# Designing an antibody Fv against a DUF465 protein

The target is a DUF465 domain-containing protein from Pseudomonadota; the sequence used may be one domain of it. The site is mostly helical, mixing charged and hydrophobic side chains, and includes a short loop.

Target sequence: MRDKIDTECFREYAKLRELRINHRDLDDLIDRLSHDPLVDQLRIRRLKKRRLILKDMITRLESDIIPDLDA

Starting Fv: VH: QVQLPESGPRLVKPSETLSLTCSVSGESIDNVFDTWTWIRQHPGKGLEWIGNIDLSGDTDYSPSLKTRLTISIDTSKNQFYLRLNSATAADTAVYYCAREQDQDYIIYRGISVEYVWGQGTTVTVSS VL: DIVMTQSPLSLPVTPGEPASISCRSSQSLRDSRGDYGLDWYLQKPGQSPQLLIYLASNRASGVPDRFSGSGSGTYFTLKISRVEAEDVGVYYCMQNLQEPPTFGQGTKVEIK

The two are predicted to dock like this:
Amino acid sequence: MRDKIDTECFREYAKLRELRINHRDLDDLIDRLSHDPLVDQLRIRRLKKRRLILKDMITRLESDIIPDLDA
Amino acid sequence: QVQLPESGPRLVKPSETLSLTCSVSGESIDNVFDTWTWIRQHPGKGLEWIGNIDLSGDTDYSPSLKTRLTISIDTSKNQFYLRLNSATAADTAVYYCAREQDQDYIIYRGISVEYVWGQGTTVTVSS
Amino acid sequence: DIVMTQSPLSLPVTPGEPASISCRSSQSLRDSRGDYGLDWYLQKPGQSPQLLIYLASNRASGVPDRFSGSGSGTYFTLKISRVEAEDVGVYYCMQNLQEPPTFGQGTKVEIK
């Protein structure tokens, strides 16, 4: 019981870290591509949509792991 | 191990709709950096890209097929689909599904590219 | 659409010999990062295509170092330094710079 609960919590924190890294990397990539006149406009829009999805995934996981911090 | 078996009717009559399913196993289809791709190979000819779809449902279609083509995805079933209306004999081919990672992401991350192809399924369009 | 033209279309080889396949695009495949959106695939008899080289010169995972890719702009080459019997099949170049991705006609490599 305890080992299962600890493992699940650890996986959630590891997943959150992974998602945050991926979001930062995607954000930097979009910024670089946005300044390139040779880049396909549809490719940039598709990446921006994926960035929004990733941000939503991060927000949901943060809410599950780190509840509201109101005093 | 990712696997991508294709399934669907192997014989399609002219003017009917060609419909195929790709069932993804070994990985989740809802990865933001993957695109799920259909490619076909005509008898005695080379490969032709058909189109792709991502987890959000955004599609890109070959211009030559676009007016007849629908690709869709169901992330809850871990499947994506090909539908090609008004089939003709020219649509006779081996159809592959494939996982393709976004090349801009791969270049940015400096990681090794890993593409995964299904085994292919032959679809014949004839009377 | 970017047209990809391979040469030769048929390449009989003797095991142990080098082999070279060329691929030409109707326009430059260079992106703004200086990379080339050009991939090489091998389809062995009875198998699905498998990736050999991506971005003109990078070997995919598990690909032997006897395979090498080079080229720039509109002209690209795949070289096999010492052909082995397992290398038979059809080789394709593909551009992945613009939609739709397009393939060369294929080069059939077979043992003499």

Structures and binding effects alike come from computation, with nothing measured. Binder residues carry H: (heavy) or L: (light), target residues have no prefix, and numbering is sequential along each chain. Each step is made on and compared with the incumbent, the best design so far.

## 1. H:Tyr105 to Ser

This CDR-H3 change is predicted to impair binding and is dropped. The tyrosine only grazes Leu29, yet the serine variant cannot be placed reliably. The ring may help shape the loop.

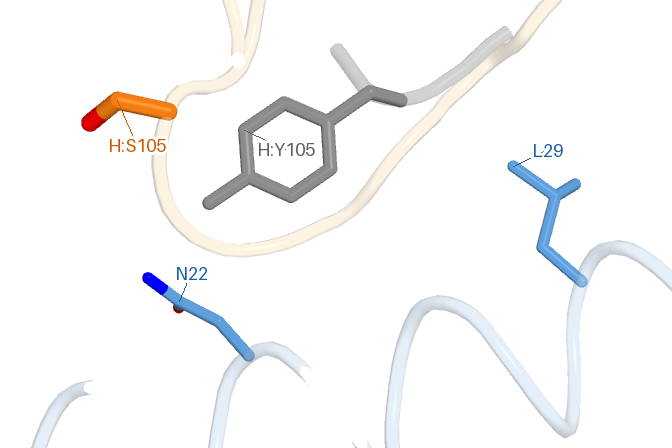
H:Tyr105 to Ser, overlaid on the incumbent's pose near Asn22 and Leu29, with the old side chain gray, the new one orange and target residues blue. Only one of the repeated predictions is pictured each time, with dashes for its possible hydrogen bonds; the discussion ignores those that don't recur across predictions.

## 2. H:Asp34 to Gly

Predicted to be harmless, this CDR-H1 change leaves the incumbent in place. Both residues merely brush Arg50, so the acid seems to contribute little. H:Asp104 loses contact with Leu29 at no evident cost.

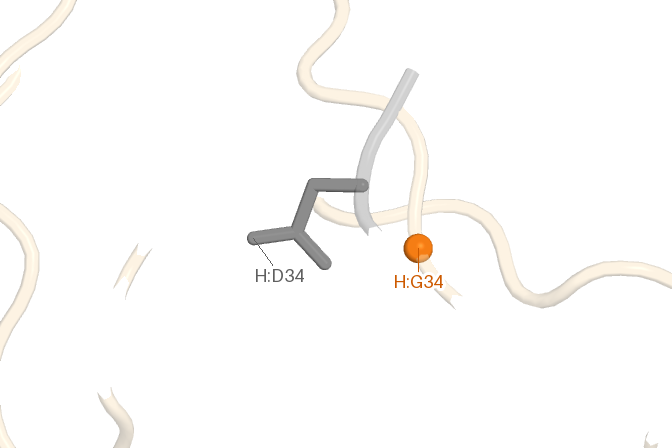
H:Asp34 to Gly, with no target residue near enough to draw.

## 3. H:Ser56 to Ala

Computed binding goes up, and this CDR-H2 variant becomes the incumbent. Serine rests against Lys49 and Ile53, alanine against Lys49 alone. H:Asn52, H:Asp54 and H:Asp58 also lose polar links to Arg46, so the contacts do not explain the gain.

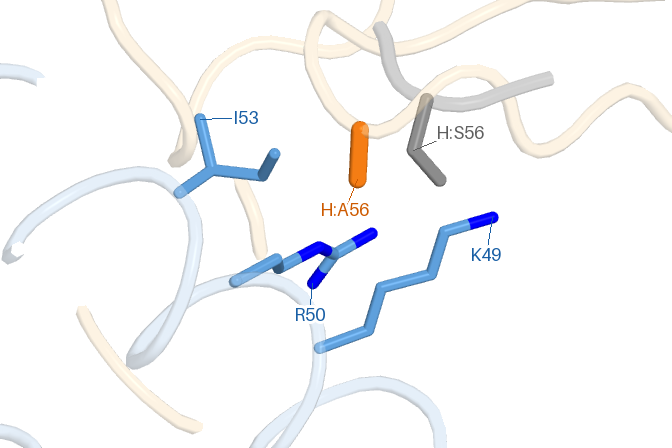
H:Ser56 to Ala beside Lys49, Arg50 and Ile53.

## 4. H:Phe33 to Ile

The result is a large predicted loss, and phenylalanine stays. Its ring, in CDR-H1, lies against Asn22 and Leu26, whereas isoleucine just skims Arg50. H:Val32 also loses its packing against Arg50, and new contacts elsewhere do not compensate. The shorter, branched side chain probably cannot fill the ring's space.

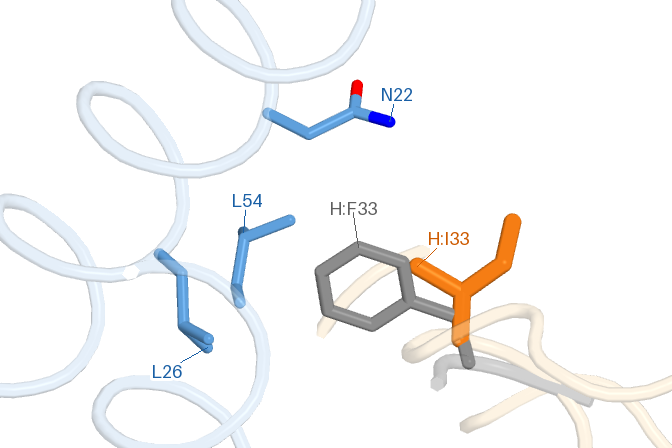
H:Phe33 to Ile with Asn22, Leu26 and Leu54.

## 5. H:Asp102 to Thr

Computed binding holds about level, and the change is not kept. This CDR-H3 aspartate forms a salt bridge with Arg50, which threonine hardly reaches. The bridge appears dispensable, though new contacts from H:Asp58 to Lys49 and L:Ser32 to Asp36 may offset its loss.

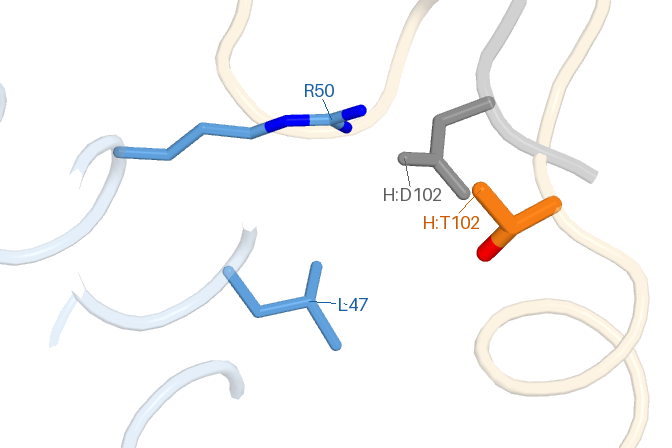
H:Asp102 to Thr near Leu47 and Arg50.

## 6. H:Asp30 to Tyr

This CDR-H1 change is expected to hurt and is discarded. Aspartate pairs with Lys15 and touches Met57. Tyrosine keeps Met57 and adds Ile53 but gives up the salt bridge, suggesting that charge matters more here than added hydrophobic contact.

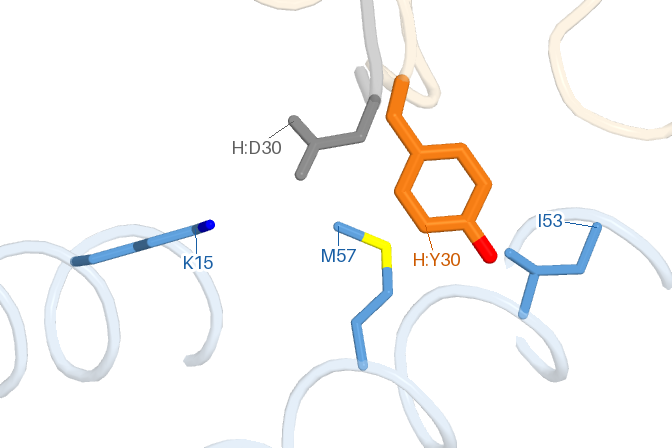
H:Asp30 to Tyr with Lys15, Ile53 and Met57.

## 7. H:Asp30 to Lys, H:Asp102 to Gly, H:Arg109 to Met and L:Ser32 to Tyr

Together these bring a large predicted loss, and none is kept. The original heavy-chain residues form salt bridges with Lys15, Arg50 and Asp25, respectively, while the CDR-L1 serine grazes Leu38. The variant has no dependable pose. Removing those charge pairs and putting lysine near Lys15 are plausible causes, but no single change can be blamed.

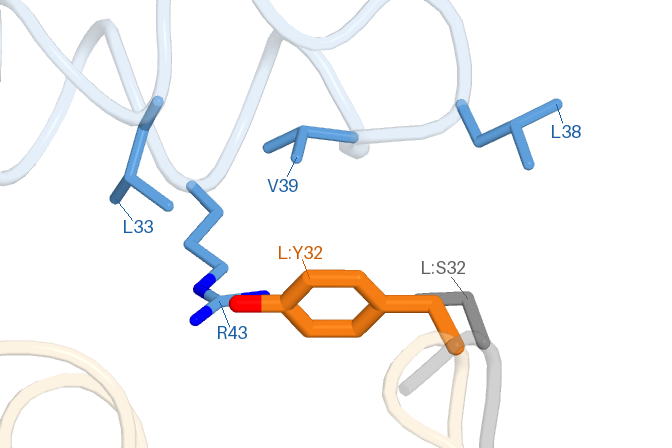
L:Ser32 to Tyr, overlaid on the incumbent's pose near Leu33, Leu38, Val39 and Arg43.

## 8. H:Tyr108 to Leu

Leucine here in CDR-H3 is predicted to improve binding and joins the incumbent. Tyrosine lies against Asp25, Asp28 and Arg32 and hydrogen-bonds to Asp28. Leucine sits against Asp28, Leu29 and Arg32, while H:Tyr105 gains a hydrogen bond to Asp25. A compact aliphatic group may fit better beside Leu29.

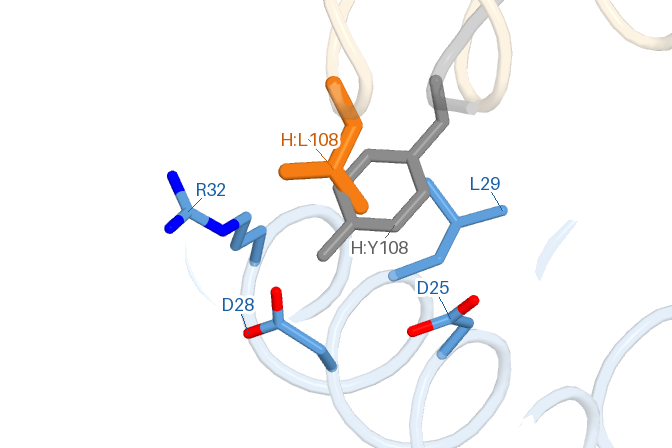
H:Tyr108 to Leu among Asp25, Asp28, Leu29 and Arg32.

## 9. H:Leu55 to Val

Computed binding goes down, so this CDR-H2 leucine stays. It spans Arg50 and Ile53, while valine here meets only Ile53. The longer side chain probably covers this part of the helix better.

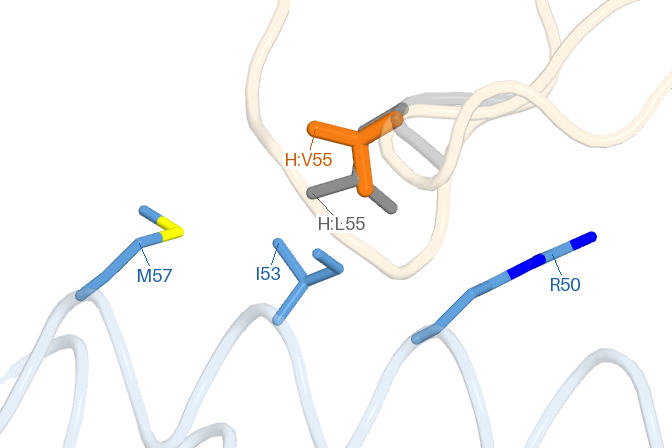
H:Leu55 to Val with Arg50, Ile53 and Met57.

## 10. H:Phe33 to Val

Valine is predicted to be very harmful and is rejected. The ring now contacts Asn22, Asp25 and Leu26, and without it no reliable pose emerges. As in step 4, a smaller hydrophobic group seems insufficient.

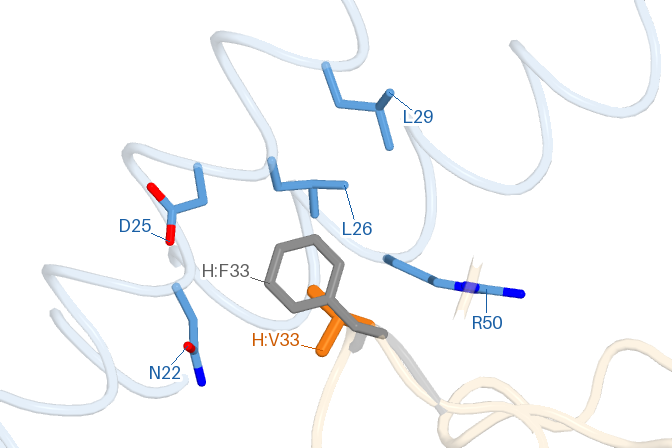
H:Phe33 to Val near Asn22, Asp25, Leu26 and Leu29.

## 11. H:Leu108 to Ile

The swap is predicted to be neutral, and leucine remains. Isoleucine keeps Leu29 and Arg32 but loses Asp28, and the hydrogen bond from H:Tyr105 to Asp25 disappears. This suggests that aliphatic packing matters more than either lost contact.

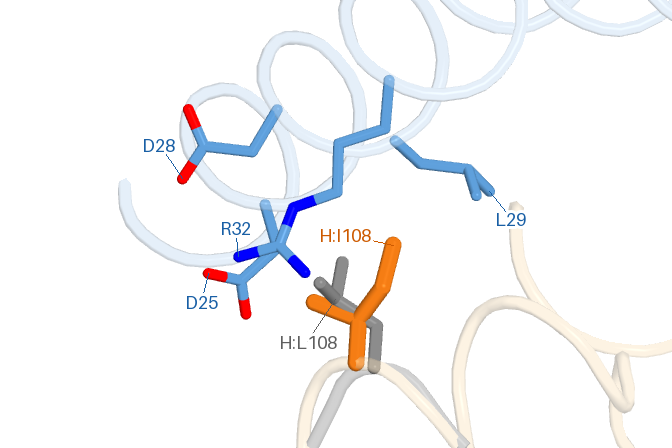
H:Leu108 to Ile among Asp25, Asp28, Leu29 and Arg32.

## 12. H:Leu55 to Glu

Computed binding falls sharply, and the incumbent stands. Leucine contacts Arg50 and Ile53, but the glutamate variant's placement is uncertain. Despite the nearby arginine, a charge probably sits poorly against hydrophobic Ile53.

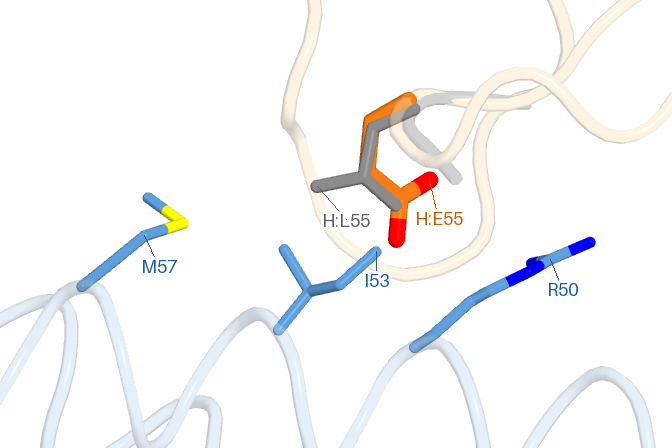
H:Leu55 to Glu, overlaid on the incumbent's pose near Arg50, Ile53 and Met57.

## 13. H:Val32 to Thr

This CDR-H1 change is expected to hurt badly and is dropped. Valine nestles among Leu26, Arg50 and Leu54, with a backbone hydrogen bond to Arg50. Threonine retains that bond but packs only against Leu54, and H:Asp30 loses Met57. The shapes are similar, so the likely problem is a hydroxyl in hydrophobic surroundings.

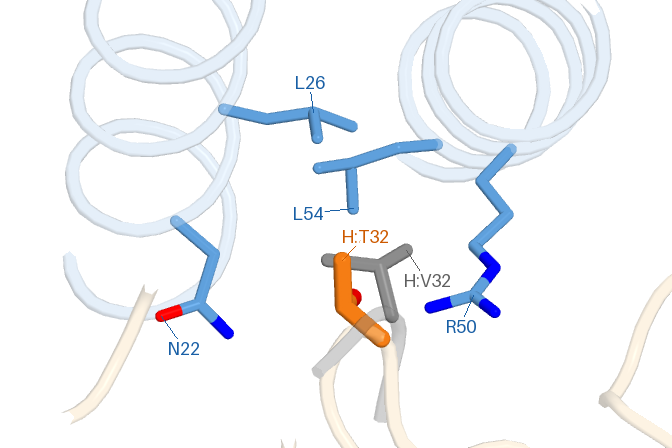
H:Val32 to Thr with Asn22, Leu26, Arg50 and Leu54.

## 14. H:Ser112 to Pro

Proline gives a predicted gain and is carried forward. Neither residue makes lasting contact with the target, so contacts offer no explanation. Proline restricts the backbone and may steady CDR-H3.

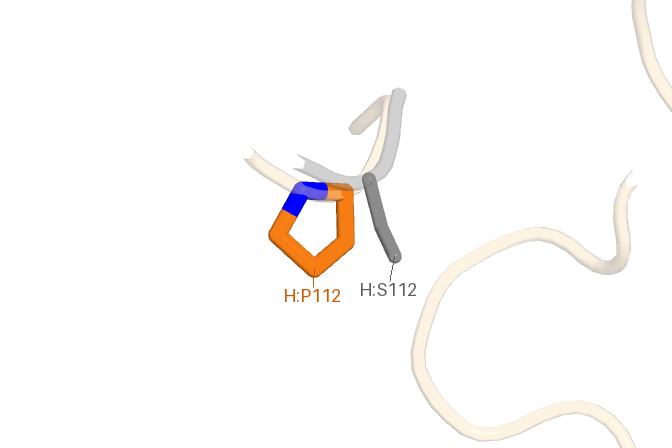
H:Ser112 to Pro, with no target residue within drawing range.

## 15. H:Thr35 to Tyr, L:Asp31 to Asn, L:Gly37 to Leu and L:Glu99 to Thr

The set is predicted to be helpful and enters the incumbent whole. In CDR-H1, threonine scarcely meets Arg50, whereas tyrosine lies against it and forms a hydrogen bond. The light-chain positions, in CDR-L1 and CDR-L3, have no persistent target contact before or after.

Elsewhere, L:Arg33 gains a salt bridge with Asp36, and H:Asp30 pairs with Lys15 while nearing the like-charged Glu18. H:Leu55 loses Arg50. The tyrosine is a plausible contributor, but its effect is not isolated.

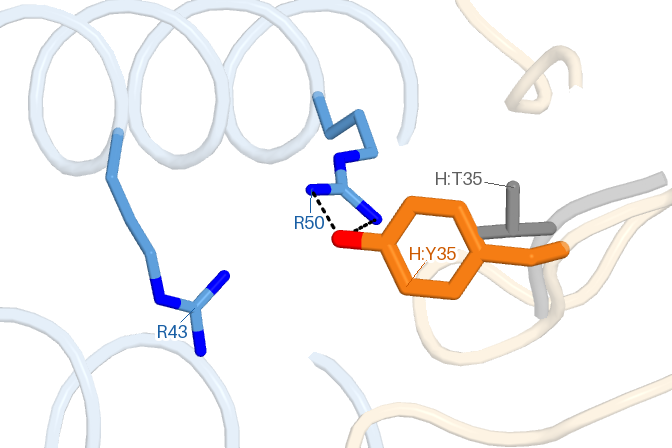
H:Thr35 to Tyr beside Arg43 and Arg50.

## 16. H:Ala56 to Gln

Glutamine is predicted to impair binding severely, so alanine stays. Alanine sits against Lys49, while the variant yields no trustworthy pose. Read with step 3, this suggests room for only a small side chain.

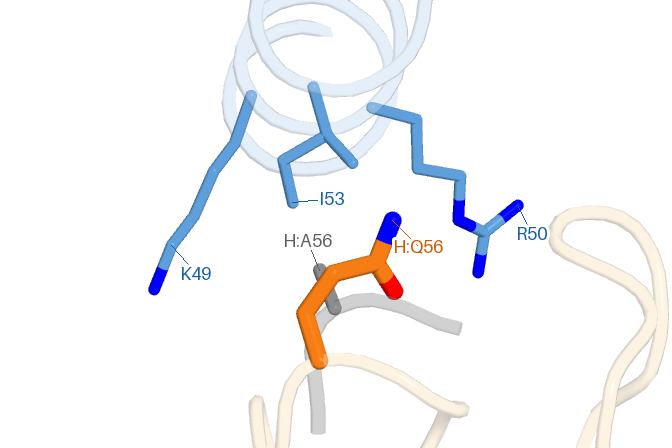
H:Ala56 to Gln near Lys49, Arg50 and Ile53.

## 17. H:Leu55 to Val, H:Leu108 to Tyr, H:Gly110 to Lys and L:Asn31 to Asp

This combination is a predicted loss and is not adopted. Valine keeps Ile53 and reaches Arg50, while tyrosine retains Asp28, Leu29 and Arg32 and adds a hydrogen bond to Asp28. The other changed positions stay clear of the target. Arg46 gains H:Tyr35, H:Asn52 and H:Asp54 as partners but loses H:Thr59 and H:Asp60.

These contacts do not readily explain the loss. It agrees with steps 8 and 9, which favor leucine at H:108 and H:55, though the individual shares are unknown.

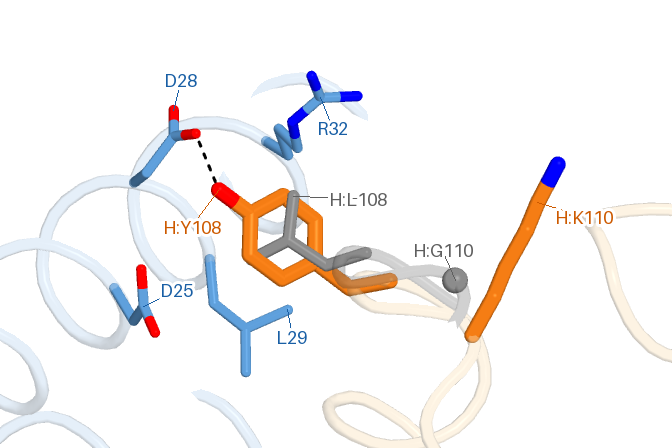
H:Leu108 to Tyr and H:Gly110 to Lys, with Asp25, Asp28, Leu29 and Arg32.

## The best design

The incumbent from step 15 is best overall, with a confidently modelled interface and far better predicted binding than the start. It carries H:Thr35 to Tyr, H:Ser56 to Ala, H:Tyr108 to Leu, H:Ser112 to Pro, L:Asp31 to Asn, L:Gly37 to Leu and L:Glu99 to Thr.

Final Fv: VH: QVQLPESGPRLVKPSETLSLTCSVSGESIDNVFDYWTWIRQHPGKGLEWIGNIDLAGDTDYSPSLKTRLTISIDTSKNQFYLRLNSATAADTAVYYCAREQDQDYIILRGIPVEYVWGQGTTVTVSS VL: DIVMTQSPLSLPVTPGEPASISCRSSQSLRNSRGDYLLDWYLQKPGQSPQLLIYLASNRASGVPDRFSGSGSGTYFTLKISRVEAEDVGVYYCMQNLQTPPTFGQGTKVEIK

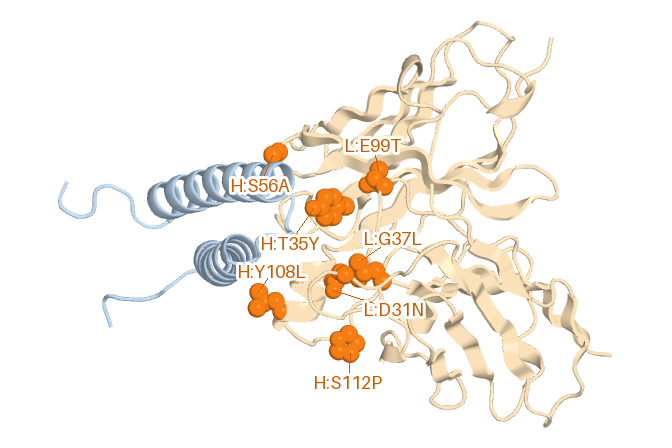
The final complex, with the target pale blue, the binder pale orange and side chains that differ from the start as orange spheres.

## What this target wants

The predictions favor well-fitted hydrophobic side chains on the heavy chain: valine at H:32 against Leu26 and Leu54, phenylalanine at H:33 against Asn22 and Leu26, leucine at H:55 on Ile53, and leucine or isoleucine at H:108 by Leu29 and Arg32. They also favor alanine at H:56, tyrosine at H:105 and proline at H:112. H:Tyr35 on Arg50 is supported only as part of a set.

Complementary charges complete the modelled interface. H:Asp30 meets Lys15, other heavy-chain aspartates meet Arg43, Arg46, Lys49 and Arg50, and H:Arg109 and L:Arg33 meet Asp25 and Asp36. Most are not tested singly; H:Asp30 appears useful and H:Asp102 replaceable.

The predictions argue against polar groups at H:32 or H:55, smaller side chains at H:33, H:55 or H:105, bulk at H:56, and giving up the acid at H:30.